User: The target is HB, a protein from Eubacteriales.

Its sequence: MNKKEYIAATAEKTDGISKATVEEVLKAFTETITEGLIKGERIPIVGLGAFETADVEERIGKNPKTGQPVNIPAHRKPKFKISKTLKELVRNPISFS

The starting minibinder: SDEDEEIEKLAKELIELAEESGNPSLVKLARFFLAIIKEMNDKEIQKKAIKKMIKIIKKEAKS

What site does the binder cover?

Model: It lies along a target helix, where nonpolar Val25 and Phe29 sit beside Thr32 and an acidic edge of Glu24, Glu31 and Glu35. The target's Asp15 loop marks one end of the site, and its Glu41 and the following strand mark the other. The binder uses its second and third helices and adjoining loops. None of these binders has been made or tested, so all structures and outcomes are computed.

User: In the first trial, is complex formation favoured or disfavoured by S25Y, D42E and K59E?

Model: Strongly disfavoured, by prediction, so the start remains the reference, our best design so far. Binder Ser25 hydrogen-bonds to target Asp15, while Asp42 and Lys59 form salt bridges with target Lys39 and Glu24. The variant cannot be placed reliably. Tyrosine may crowd the loop, and glutamate at 59 may repel the acidic edge.

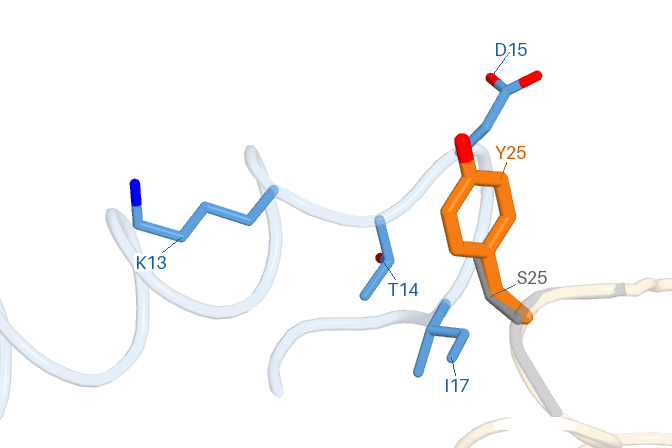
S25Y near target Thr14, Asp15 and Ile17, with the old side chain gray, the new one orange and target residues blue. Only one of the repeated predictions is pictured each time, with dashes for its possible hydrogen bonds; only those that persist from model to model count as bonds in the text.

User: If we introduce L17V, N41K and A49G, should we expect improvement?

Model: No, expect no meaningful change; the reference stays. Binder position 17, in the first helix, has no steady target contact either way. Lysine at 41 loses asparagine's side-chain hydrogen bond to target Glu41 but keeps the backbone one. Glycine at 49 only grazes target Thr32, which alanine packs against.

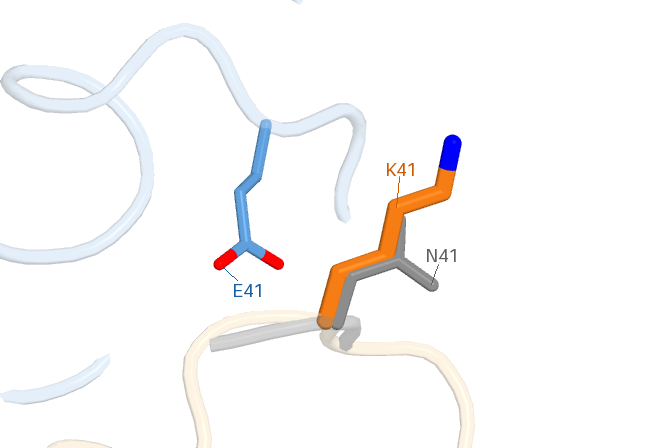
N41K beside target Glu41.

User: Is weaker binding predicted with E39Q, D42Y and M53Y?

Model: No, comparable binding is expected, and the swaps are not kept. Binder Gln39 still rests on target Pro44. Tyrosine at 42 gives up the salt bridge to target Lys39 but packs against it and Glu41. Binder Tyr53 adds contact with target Ala28 and a hydrogen bond to the Phe29 backbone. Gains and losses may cancel.

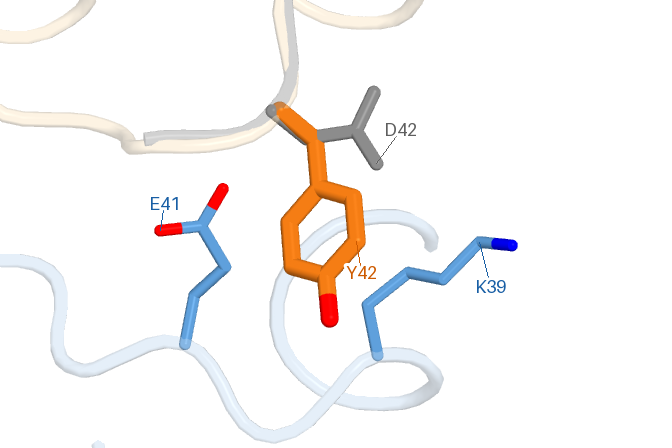
D42Y beside target Lys39 and Glu41.

User: Do I36L, E39D and I56E favour or disfavour the complex?

Model: They are predicted to disfavour it. In the reference, binder Ile36 meets target Phe29 and Ile45, Glu39 meets target Pro44, and Ile56 meets target Glu24 and Val25. The variant has no dependable pose, but putting a carboxylate between an acid and a nonpolar side chain is a plausible cost at 56.

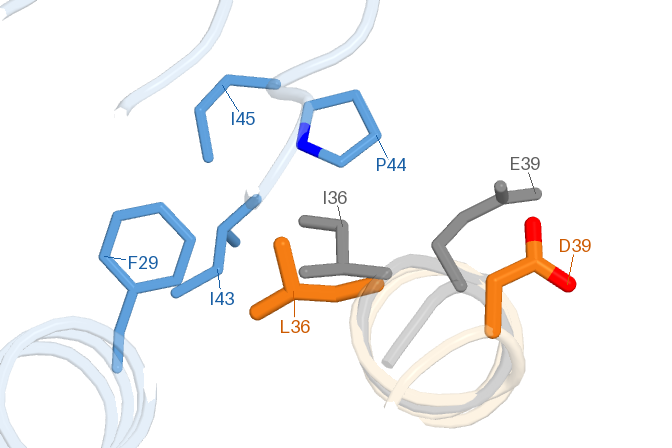
I36L and E39D near target Phe29, Pro44 and Ile45.

User: Should we expect M53Y, I56L and E60Y to improve the binder?

Model: No, expect a decline. The reference's Met53 and Ile56 cover target Val25, and its Glu60 hydrogen-bonds to target Ser18 and Thr21. The new contacts are uncertain. Since M53Y also appears in a neutral trial, suspicion leans toward the other swaps, particularly the loss of glutamate's hydrogen-bond acceptors.

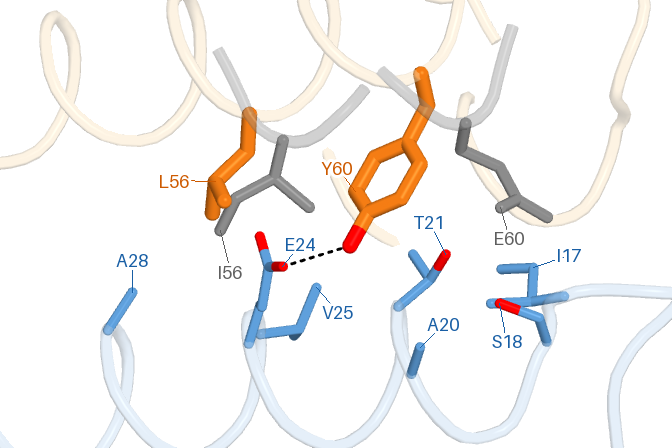
E60Y and I56L near target Ser18, Thr21, Glu24 and Val25.

User: Is the I36T, N41K and K48R variant expected to bind less well than the reference?

Model: No, similar binding is predicted, and the reference stands. Binder Thr36 keeps contact with target Phe29 but loses Ile45. Binder Lys41 retains the backbone bond to target Glu41, and Arg48 preserves the salt bridge to target Glu35 with less packing. Those surviving contacts may be enough.

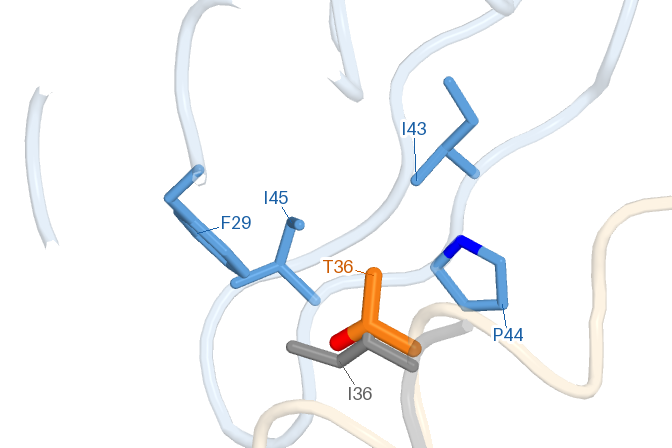
I36T near target Phe29 and Ile45.

User: Is complex formation helped or hindered by I37R, K48N and K59F?

Model: Hindered, according to the prediction. Arginine at 37 loses isoleucine's packing against target Thr32. Neutral residues at 48 and 59 remove the salt bridges to target Glu35 and Glu24, leaving the acidic edge less well matched. Each swap costs a contact, so none can be singled out.

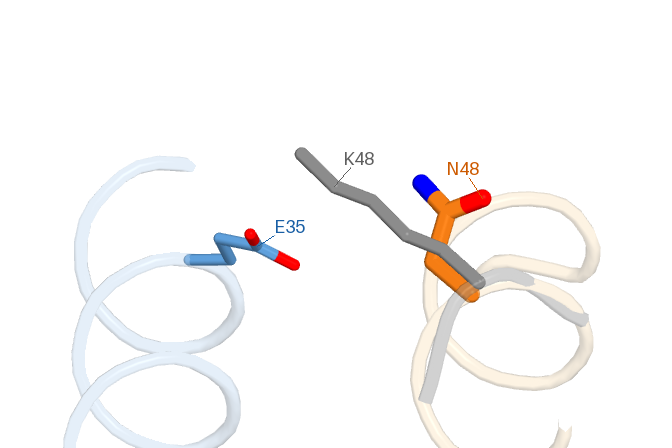
K48N beside target Glu35.

User: With L29R, N41W and E60N, should we expect a better binder?

Model: No, expect a steep decline, with no trustworthy placement on the target. Binder Leu29 normally touches target Val25, so arginine would bring charge to a nonpolar patch. Asparagine at 60 may fall short of target Ser18 and Thr21, and tryptophan at 41 replaces a side chain that bonds to target Glu41.

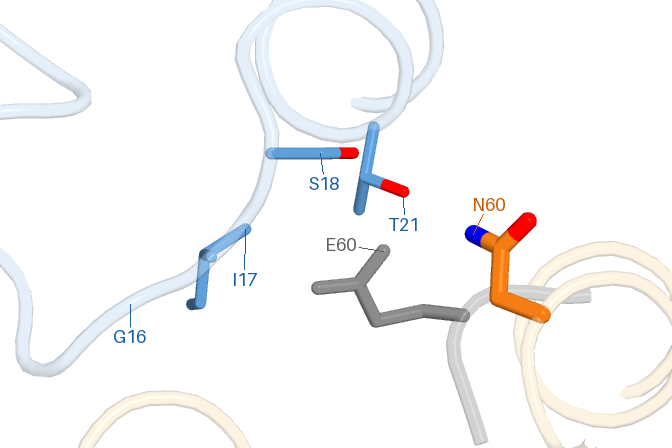
E60N near target Ser18 and Thr21, with the variant laid onto the reference's pose.

User: Is a loss of binding expected from N23S, N41K and K52R?

Model: No, better binding is predicted, and this becomes the reference. In the binder's loop, Ser23 hydrogen-bonds to the side chain of target Asp15, whereas asparagine reaches its backbone. Binder Ser25 gains a backbone bond to that same aspartate. Arginine at 52 keeps the salt bridge to target Glu31, drops the one to Glu35 and adds packing on Ala28. Binder Lys41 again keeps only its backbone bond. Its presence in neutral trials suggests that the other swaps matter more.

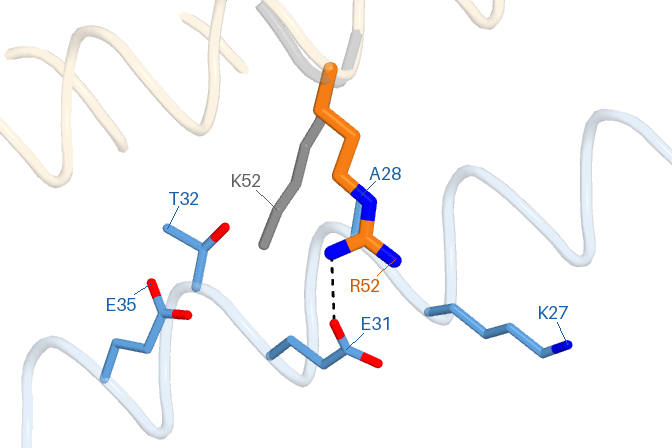
K52R near target Ala28, Glu31 and Glu35.

User: Is the complex favoured or disfavoured by P24K, F32S and E39P?

Model: Favoured in the prediction, so all three carry forward. Binder Lys24 makes a backbone hydrogen bond to target Asp15, plausibly through the amide hydrogen that proline lacks. Serine at 32 gives up phenylalanine's glancing contacts with target Phe29, Ile45 and Val46, and proline at 39 loses target Pro44. The new bond may outweigh these losses, though no trial isolates it.

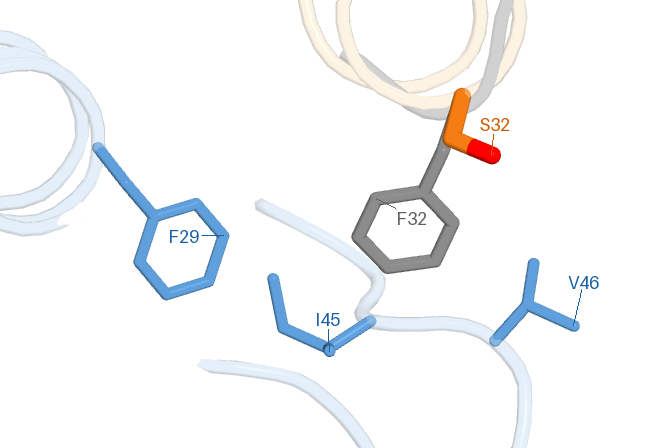
F32S near target Phe29, Ile45 and Val46.

User: If we make S25D, K59R and E60P, should the binder improve?

Model: No, a decline is expected. Binder Asp25 loses some of serine's hydrogen bonds and puts a negative charge near target Asp15. Arginine at 59, though still positive, loses the salt bridge to target Glu24. Proline at 60 removes the bonds to target Ser18 and Thr21 and may distort the end of the third helix.

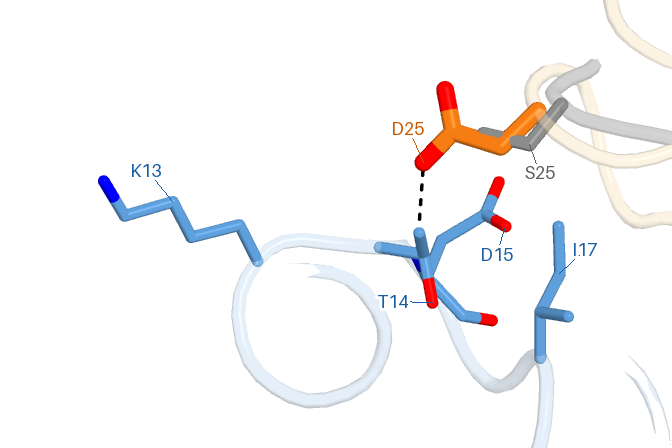
S25D near target Thr14, Asp15 and Ile17.

User: Is the variant with M40I and R52E expected to bind less well?

Model: Yes, much weaker binding is predicted. Binder Ile40 keeps contact with target Glu41 and adds Ile43, but Glu52 loses the salt bridge to target Glu31 and scarcely reaches Ala28. Binder Ile37 also comes off target Thr32. Reversing a charge opposite the acidic edge is the likelier cause.

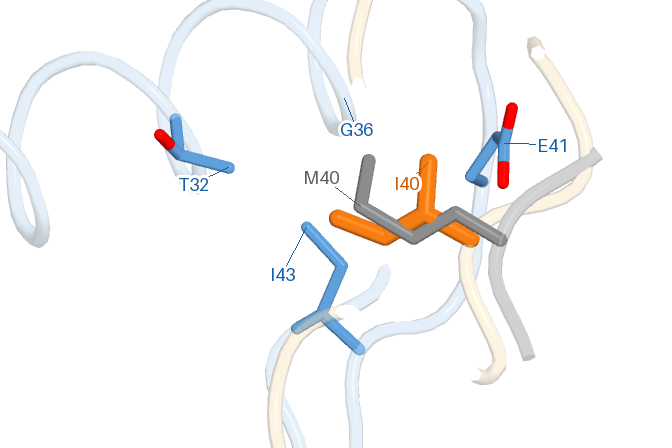
M40I among target Thr32, Gly36, Glu41 and Ile43.

User: Do A49G and S63Q favour or disfavour complex formation?

Model: They favour it, as modelled, and both join the reference. Their own contacts do not explain why: position 49 only brushes target Thr32 before and after, and terminal position 63 has no steady partner. Elsewhere, binder Phe33 gains packing on target Phe29 and Thr32, and binder Met40 regains that threonine. Glycine might let the surfaces settle closer, but A49G also appears in a neutral trial, so any benefit may depend on context.

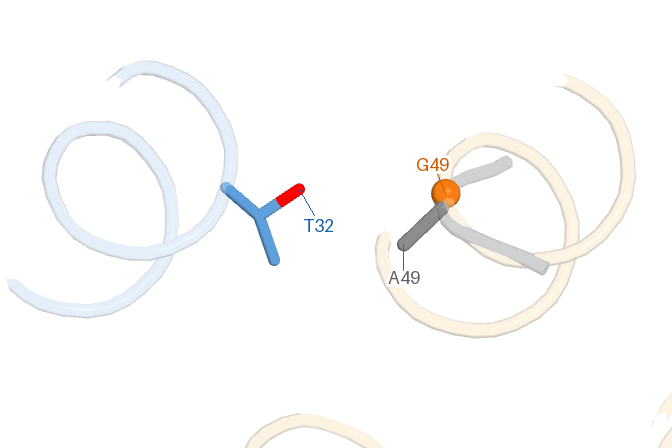
A49G beside target Thr32.

User: Should we expect improvement from S23I, I37F and I45V?

Model: No, expect a large decline. Binder Ile23 touches target Asp15 and Gly16 but cannot supply serine's hydrogen bond. Binder Phe37 spreads across target Phe29, Thr32 and Ile33, while the binder's Phe33 and Met40 lose that threonine, suggesting that the ring displaces its neighbours. Valine at 45 still meets target Glu35.

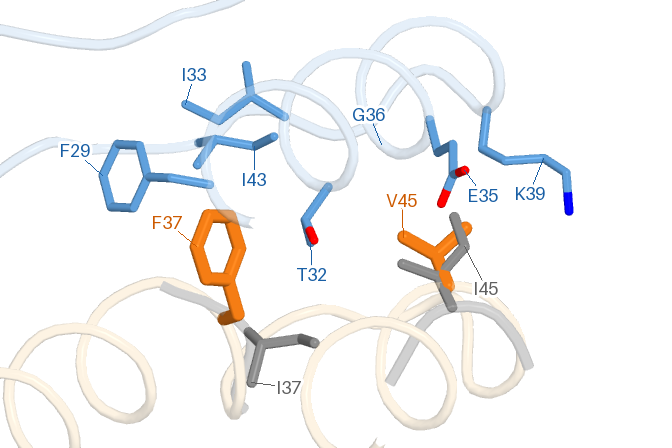
I45V and I37F near target Phe29, Thr32, Ile33 and Glu35.

User: Would poorer binding be expected with M53I and I56F?

Model: Yes, far poorer binding is predicted. Binder Met53 reaches target Val25 and Phe29, whereas the shorter, branched isoleucine reaches only the valine. Phenylalanine at 56 still meets target Glu24 and Val25. Lost reach or added bulk could be responsible, although the contact changes look modest for so large a drop.

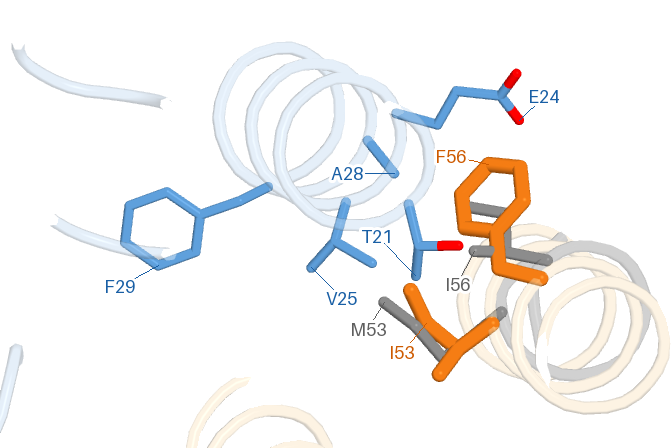
I56F and M53I near target Glu24, Val25 and Phe29.

User: Is complex formation favoured or disfavoured by L29I and K58R?

Model: Favoured, by prediction, making this the reference. Binder Ile29 sits against target Val25 as leucine does, and position 58 has no steady target contact with either side chain. Binder Met40 gains target Gly36. A subtle change of fit is possible, but the contacts offer no clear explanation.

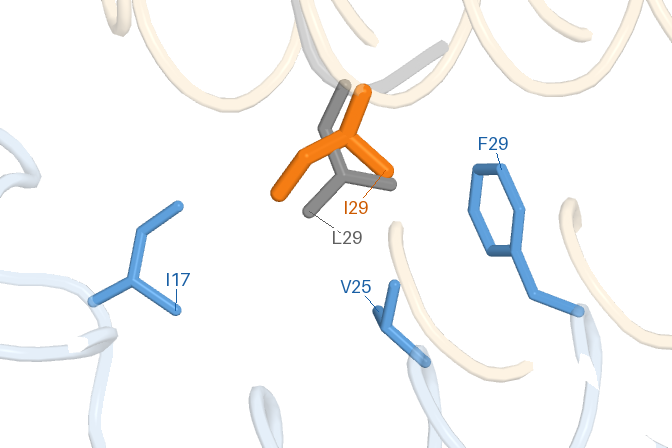
L29I near target Ile17, Val25 and Phe29.

User: If we introduce S25N, I29V and R52K, should we expect a gain?

Model: No, expect a sharp decline. Binder Asn25 bonds to the backbone of target Thr14 but loses serine's bonds to Asp15, and binder Lys24 loses its bond there too. Binder Val29 still meets target Val25, and Lys52 retains target Ala28 and Glu31. That points to the disrupted loop network, without proving it.

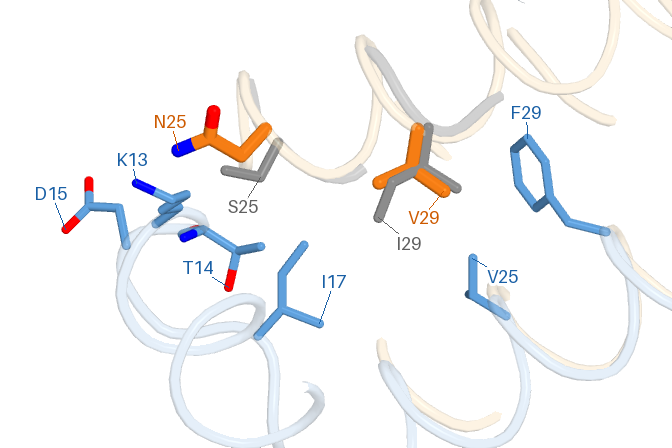
S25N and I29V near target Thr14, Asp15 and Val25.

User: Would F33D, I36R and I37S be expected to weaken binding?

Model: Yes, much weaker binding is predicted. In the reference, these second-helix residues together cover target Phe29, Thr32 and Ile45. The variant's position is unresolved, but charged and small polar side chains are probably poor partners for this largely nonpolar surface.

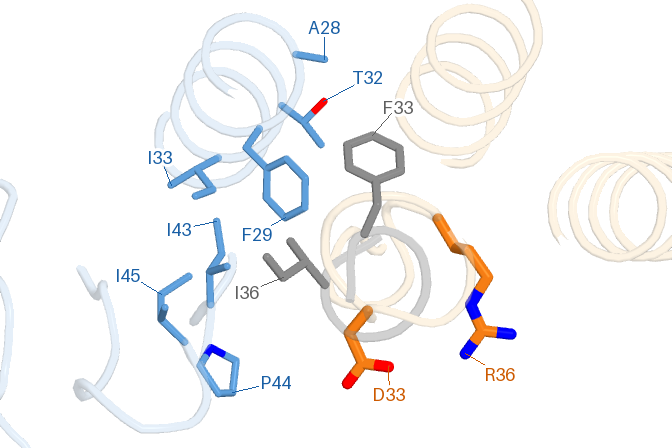
I36R and F33D near target Phe29, Thr32 and Ile45, with the variant laid onto the reference's pose.

User: Which design is best overall?

Model: The one carrying N23S, P24K, L29I, F32S, E39P, N41K, A49G, K52R, K58R and S63Q. It is predicted to be far better than the start, with a confidently modelled interface.

Its sequence: SDEDEEIEKLAKELIELAEESGSKSLVKIARSFLAIIKPMKDKEIQKKGIKRMIKIIRKEAKQ

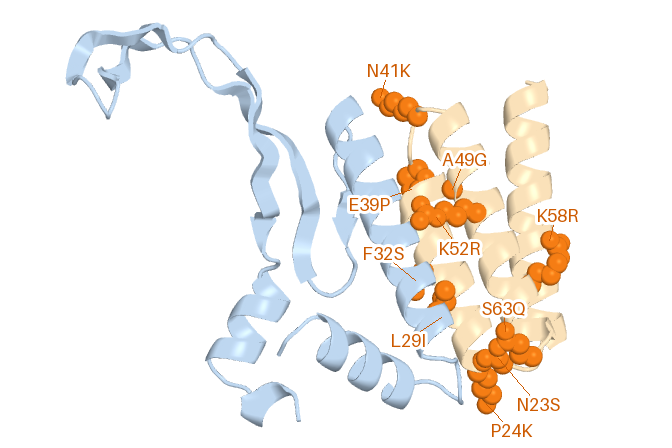
The whole final complex, with the target pale blue, the binder pale orange and side chains that differ from the start as orange spheres.

User: What does this target want from a binder?

Model: The predictions favour a nonpolar centre with hydrogen bonds at both ends. Binder Ile29, Phe33, Ile36, Ile37, Met40, Met53 and Ile56 cover the patch around target Val25, Phe29 and Thr32. At one end, small serines at 23 and 25 and a backbone amide at 24 engage target Asp15, while binder Glu60 bonds to target Ser18 and Thr21. At the other, binder positions 41 and 42 hold target Glu41 through their backbones and tolerate some side-chain variety. Along the acidic edge, the predictions favour positive charges: binder Lys48, Arg52 and Lys59 opposite target Glu35, Glu31 and Glu24.

Because the swaps come in groups, the cautions are inferences: avoid acids facing the target's acids, larger residues at 23 and 25, charges in the nonpolar centre, bulky rings at 37 and 56, and the loss of glutamate at 60.